Side-chain substitutions in a minibinder designed against MutT4

The target is the bacterial putative mutator protein MutT4.

Target sequence: MRPASLKRQTSAGGIIFKNEGEESSVALVAVRAGAVWTLPKGLIEKGEKPEETAVREVREETGLEARIVDFLGSVSYWYFMRNENTKYRKTVYYYLMELQDGAPEDHDREVDEVAWFSVGDALKVLTYRGDIEIMGRAKDILRDARKSGSPAKGGCPPFGI

Starting binder sequence: GGSGETNLPPEFIFAIIYQFKLLRKEEGLSPEEAAKRIAKKYSGLSEEEKKDLRRHLRYMVRNAEKVEKIEDADFDVQELFQ

Backbone model:
Amino acid sequence: MRPASLKRQTSAGGIIFKNEGEESSVALVAVRAGAVWTLPKGLIEKGEKPEETAVREVREETGLEARIVDFLGSVSYWYFMRNENTKYRKTVYYYLMELQDGAPEDHDREVDEVAWFSVGDALKVLTYRGDIEIMGRAKDILRDARKSGSPAKGGCPPFGI
Amino acid sequence: GGSGETNLPPEFIFAIIYQFKLLRKEEGLSPEEAAKRIAKKYSGLSEEEKKDLRRHLRYMVRNAEKVEKIEDADFDVQELFQ
Repeated sequence: MRPASLKRQTSAGGIIFKNEGEESSVALVAVRAGAVWTLPKGLIEKGEKPEETAVREVREETGLEARIVDFLGSVSYWYFMRNENTKYRKTVYYYLMELQDGAPEDHDREVDEVAWFSVGDALKVLTYRGDIEIMGRAKDILRDARKSGSPAKGGCPPFGI
Repeated sequence: GGSGETNLPPEFIFAIIYQFKLLRKEEGLSPEEAAKRIAKKYSGLSEEEKKDLRRHLRYMVRNAEKVEKIEDADFDVQELFQ
């Protein structure tokens, strides 16, 4: 048996949130004929930083303009494509992003729908385990920002990443 | 198999394994019942994707004890493509 080839794929994306009174809402995208809700993300292109990719892919996939306010971490996993004899390492970098402008109706054709969910509902509808883990981190950050309660302190989440 | 050109992506396979394990452990469903629940949940997939999903679910039913022993941190999709 020949040793498998090793390839890497890196992507970036984000969780876009908006505050509506006492609740935060997050934007998700539907794919696979609406059967799957997931986070917007895409491949990092040559010469792009992950942050640049995240903003671009969010705009393209959701029609929303958003500003990065925190780093949520990354999700990585391995898989093997037997017909290629190739082992892949996939990594996605995720950012927490505050809604600035835009409308979901302007999403591109790669996604079937864009919709807003409470964080709790997002956790229920997300299919992929990595997305659920990232949403959990966003939940903690958004909860902690609200719990602090100070407008002067809570105007932008701390950047510890 | 070369018939995987319309294959579901690996992250989706990870997701259905995790859901299978939860349904078995948390709700006490049989392997067949857990597979049926997952197939129903994803009935909106294309016909080719549903065919691929059914193939993976059949493997998981046949190999339920092995699938249940897969650690979340150590998951390896390669066994599902054998």

All structures and effects described here are computed, with designs compared by interface scores, and none has been measured.

The first binder mutant, K41R, is superior to the starting design by the score. The starting binder cannot be placed on the target with confidence, whereas the mutant's R41, in helix 2, hydrogen-bonds to the backbone of target K124, V125 and L126. Lysine carries the same charge, so the advantage probably lies in arginine's broad guanidinium group, which can reach several carbonyls at once. This mutant becomes the parent, the best design so far and the basis for further substitutions.

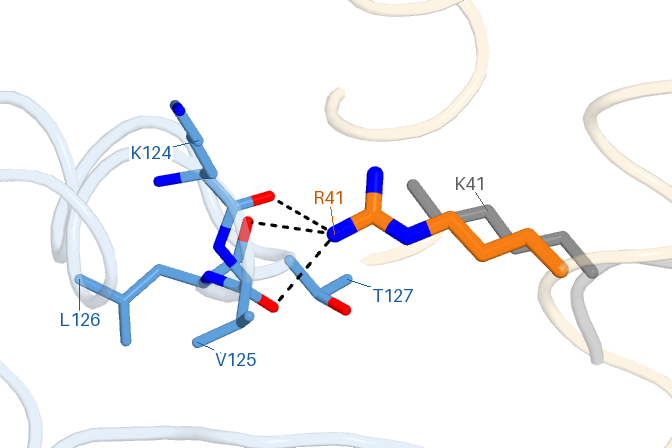
K41R beside target K124, V125, L126 and T127, with the old side chain in gray, the new one in orange and target residues in blue. The close-ups each come from a single predicted structure, whose polar contacts are dashed; the discussion ignores those that don't recur across predictions.

Y18W, in helix 1, is expected to enhance affinity and is carried forward. Both rings lie against target R129, but the larger indole may offer the arginine more surface. Next door, binder Q19 gains a hydrogen bond to the backbone of target T127, which may also contribute.

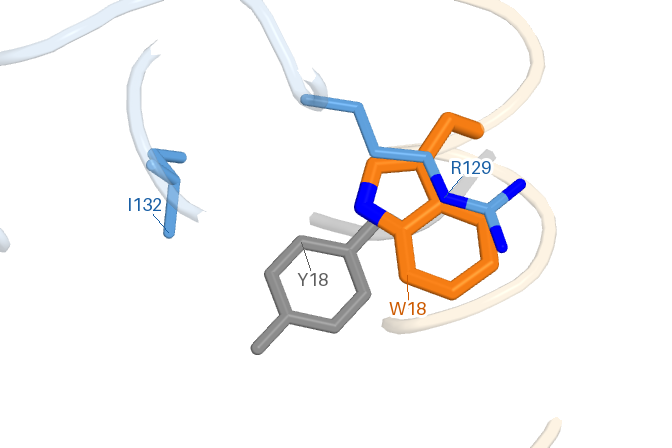
Y18W with target R129 and I132.

F14W+F75Q scores about level with the parent, which is retained. In helix 1, W14 gives up the packing of F14 against target Y77 and Y79. In a binder loop, Q75 rests on target W78, where F75 only grazes target F80, and binder D76 gains a salt bridge to target K87. These losses and gains may cancel.

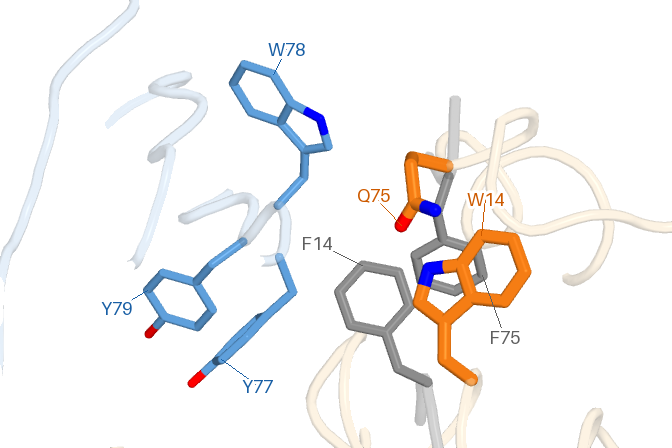
F14W+F75Q with target Y77, W78 and Y79.

R41E is far inferior by the score and is discarded. The parent's hydrogen bonds to the backbone of target K124 and L126 disappear, and E41 finds no lasting partner, presumably because a carboxylate has no hydrogen to donate to carbonyls. Binder Q19 and Y42 also lose their hydrogen bonds to target T127, suggesting that R41 holds this whole region in register.

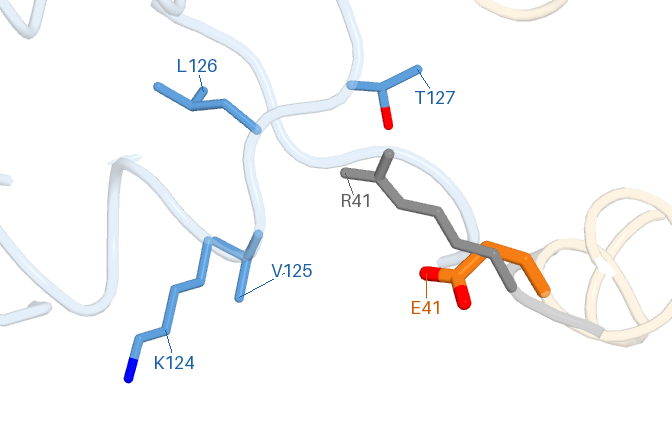
R41E beside the target segment from K124 to T127.

P9R is expected to reduce affinity, so the proline stays. In the parent, this loop residue sits against target R32. The substitution brings another positive charge close to that arginine, probably trading a favorable contact for repulsion.

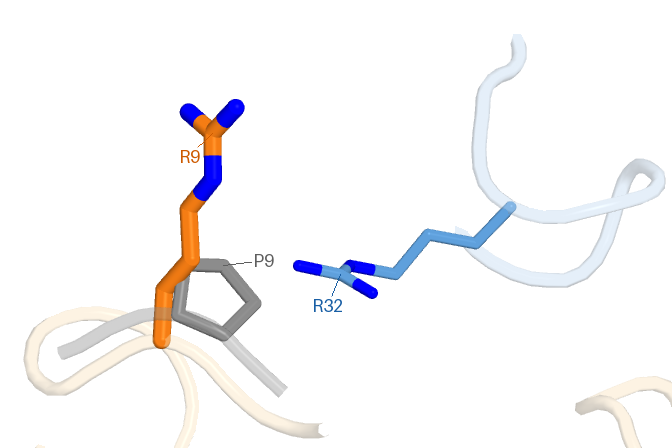
P9R with target R32.

L45Y, in the loop after helix 2, is expected to reduce affinity greatly and is not kept. The parent's L45 nestles against target R32 and A35, while the mutant has no reliably predicted binding position. A longer, rigid phenol may not fit where leucine does, although there are no mutant contacts to confirm this.

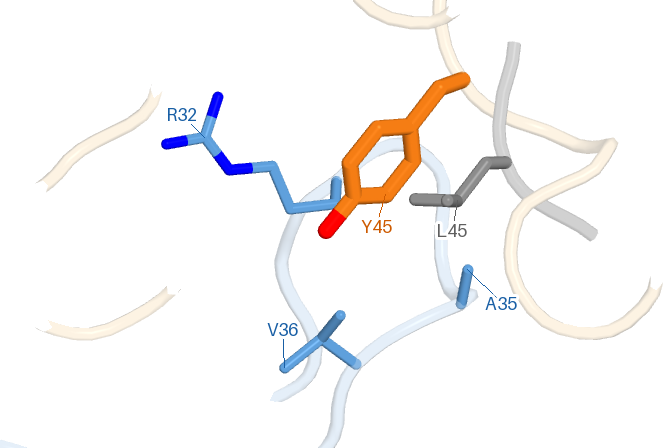
L45Y with target R32, A35 and V36.

By the score, W18E+D72M is much inferior, and the parent stands. E18 still lies against target R129 and even forms a salt bridge with it, but binder Q19 loses its bond to the backbone of target T127. Binder loop position 72 only brushes R129 with either side chain. An exposed charge pair may be a poor replacement for a broad aromatic face, though the effects of the two substitutions cannot be separated.

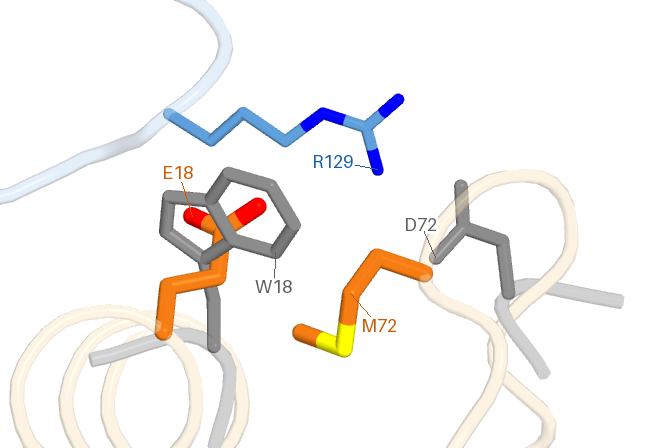
W18E+D72M with target R129.

Y42F, in helix 2, is expected to reduce affinity sharply and is rejected. Phenylalanine preserves the ring's contact with target T127 but lacks the hydroxyl that hydrogen-bonds to it. So large an effect from removing a single oxygen suggests that this bond is central to the interface.

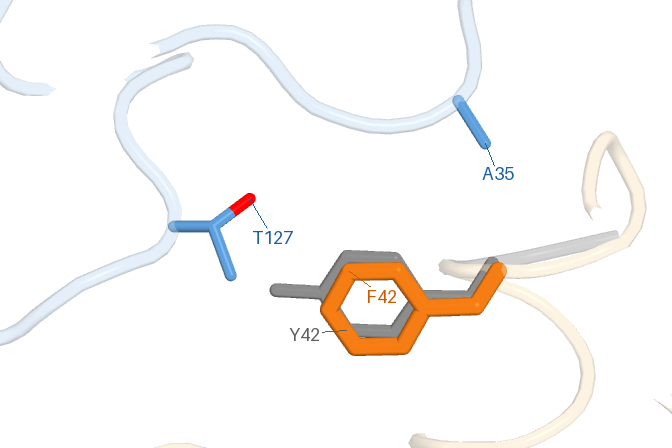
Y42F with target A35 and T127.

E49D+D74I is superior by the score and becomes the parent. In helix 3, the shorter D49 keeps the salt bridge to target R32. In the loop, D74 has no stable partner, whereas I74 skims target S76, Y77 and W78. The binder also shifts, bringing its L8 against target R32 and its F75 against target V75 and R129. The gain may owe more to this new packing than to the direct contacts of either substituted residue.

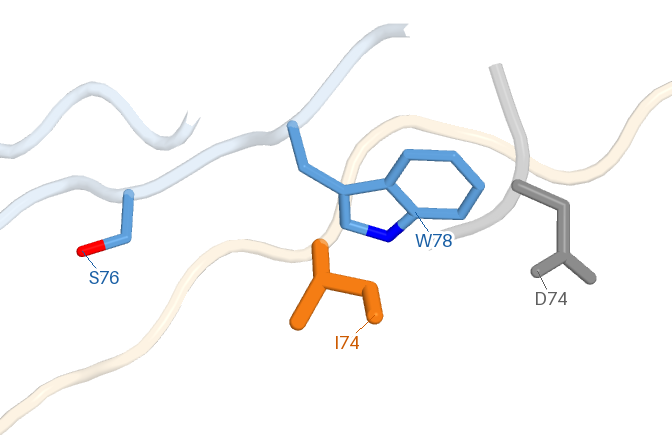
D74I near target S76 and W78, with the old binder laid onto the new pose.

S46P+D49E+A73G+I74K is expected to enhance affinity further, and all four substitutions pass into the parent. Loop residue P46 lies against target R32 and A33, where serine hardly reaches A33, and the restored E49 adds packing to the salt bridge with R32. G73 gives up alanine's contact with target Y77 and, like K74, only grazes target W78. The binder moves again, and the packing just gained by L8 and F75 is lost. Instead, binder D76 forms a salt bridge with target R82, and binder Q78 hydrogen-bonds to the backbone of target R82 and N83. Closer enclosure of R32 and these polar links plausibly explain the gain, but no single substitution can be credited.

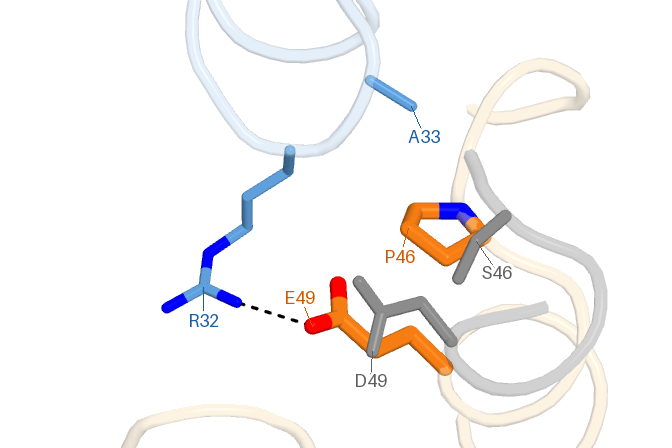
S46P+D49E with target R32 and A33.

I70L leaves predicted affinity essentially unchanged and is not adopted. Neither isomer makes a persistent target contact from this loop position, so an exchange that conserves size and hydrophobicity probably has little to alter.

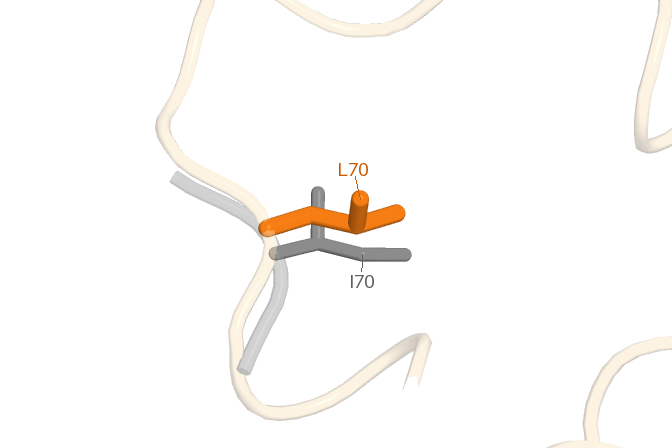
I70L, with no target residue close enough to be drawn.

R41W+D76V is far inferior to the parent by the score and is dropped. W41 makes none of arginine's hydrogen bonds to the backbone of target K124, V125 and L126, and V76 exchanges the salt bridge with target R82 for a glancing contact with target W78. Elsewhere, binder F14 and Y42 lose their packing against target Y79 and V36, respectively, and binder Q19 loses its bond to target T127. Either substitution could contribute, since each removes a polar link.

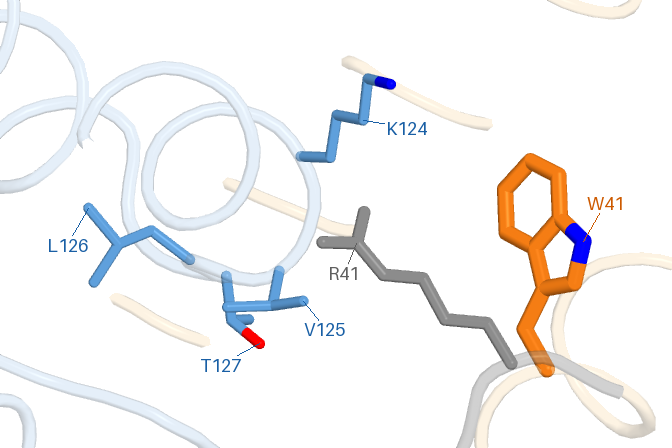
R41W, from the double mutant, with target K124, V125, L126 and T127.

A large reduction in affinity is expected for A15L+K74R+Q78V+E79K, so the parent is kept. The mutant cannot be docked with confidence, leaving only the parent's contacts as a guide. In helix 1, A15 fits against target T127 and Y128, where leucine may be too bulky. In helix 4, valine cannot reproduce glutamine's side-chain hydrogen bonding at target R82 and N83, and E79K reverses a charge that pairs with R82. K74R alters only a marginal contact with target W78. Which of these matters most is unresolved.

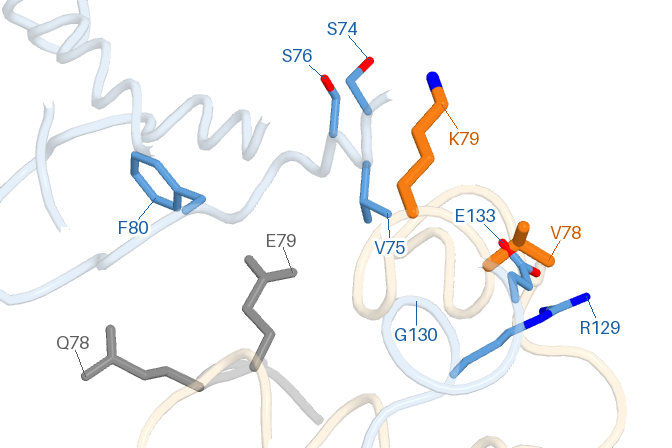
Q78V+E79K, with the mutant laid onto the parent's pose, near target residues including V75, F80, R129 and E133.

R41W on its own is also far inferior by the score and is rejected. The bonds to the backbone of target K124, V125 and L126 vanish again, along with the same contacts of binder F14, Q19 and Y42 that R41W+D76V loses. R41W is therefore sufficient for a large loss, although this does not show that D76V is harmless. Like lysine and glutamate, tryptophan apparently cannot replace arginine's array of hydrogen-bond donors.

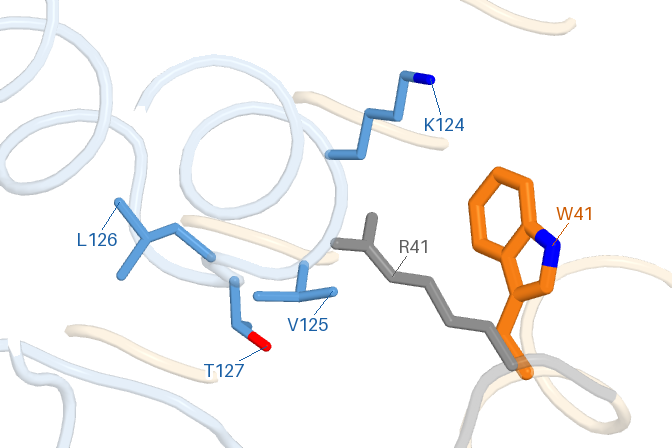
R41W alone beside the target segment from K124 to T127.

Q19T, in helix 1, is expected to reduce affinity, and glutamine is retained. Q19 hydrogen-bonds to the backbone of target T127, whereas T19 makes no sustained contact. Threonine is also polar but is probably too short to span the gap.

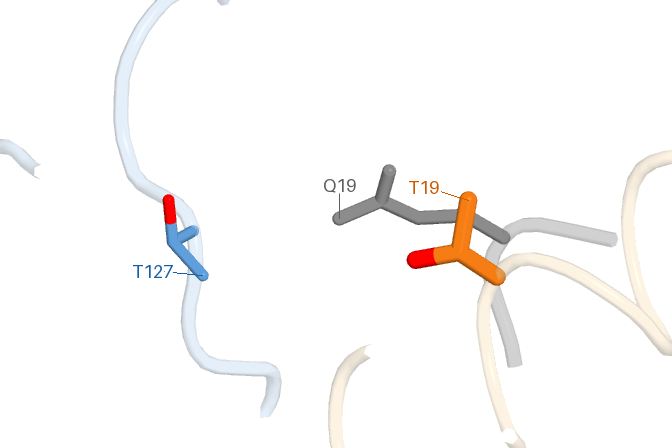
Q19T with target T127.

The best design overall is the parent produced by S46P+D49E+A73G+I74K. It differs from the start by Y18W+K41R+S46P+A73G+D74K, is far superior to it by the score, and has a confidently predicted interface.

Final binder sequence: GGSGETNLPPEFIFAIIWQFKLLRKEEGLSPEEAAKRIAKRYSGLPEEEKKDLRRHLRYMVRNAEKVEKIEDGKFDVQELFQ

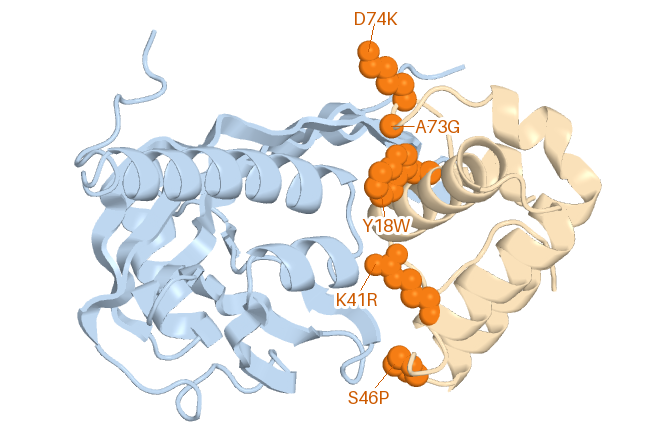
The final complex, with the target in pale blue, the binder in pale orange and the side chains that differ from the start as orange spheres.

The predictions favor, above all, a binder that hydrogen-bonds to the target segment from K124 to T127. This calls for arginine at binder position 41, tyrosine with its hydroxyl at 42, and the reach of glutamine at 19. Beside these, tryptophan is preferred to tyrosine at 18, against target R129 and I132. Binder P10, E11, F12, F14 and A15 together cover target V36, Y77, Y79, T127 and Y128, although none is varied alone.

Around target R32, the favored arrangement is compact nonpolar packing from binder P9, L45 and P46, with an acidic residue at 49. Binder D72 pairs with target R129, and binder D76, Q78 and E79 offer acids and an amide to the target's R82 and N83. Support for positions 46 and 49 and for these last contacts comes only from the modelled structure and combined substitutions. The predictions argue against replacing R41, removing the hydroxyl at 42, shortening 19, placing tyrosine at 45 or bringing a positive charge to 9, and they caution that a new salt bridge need not make a better design.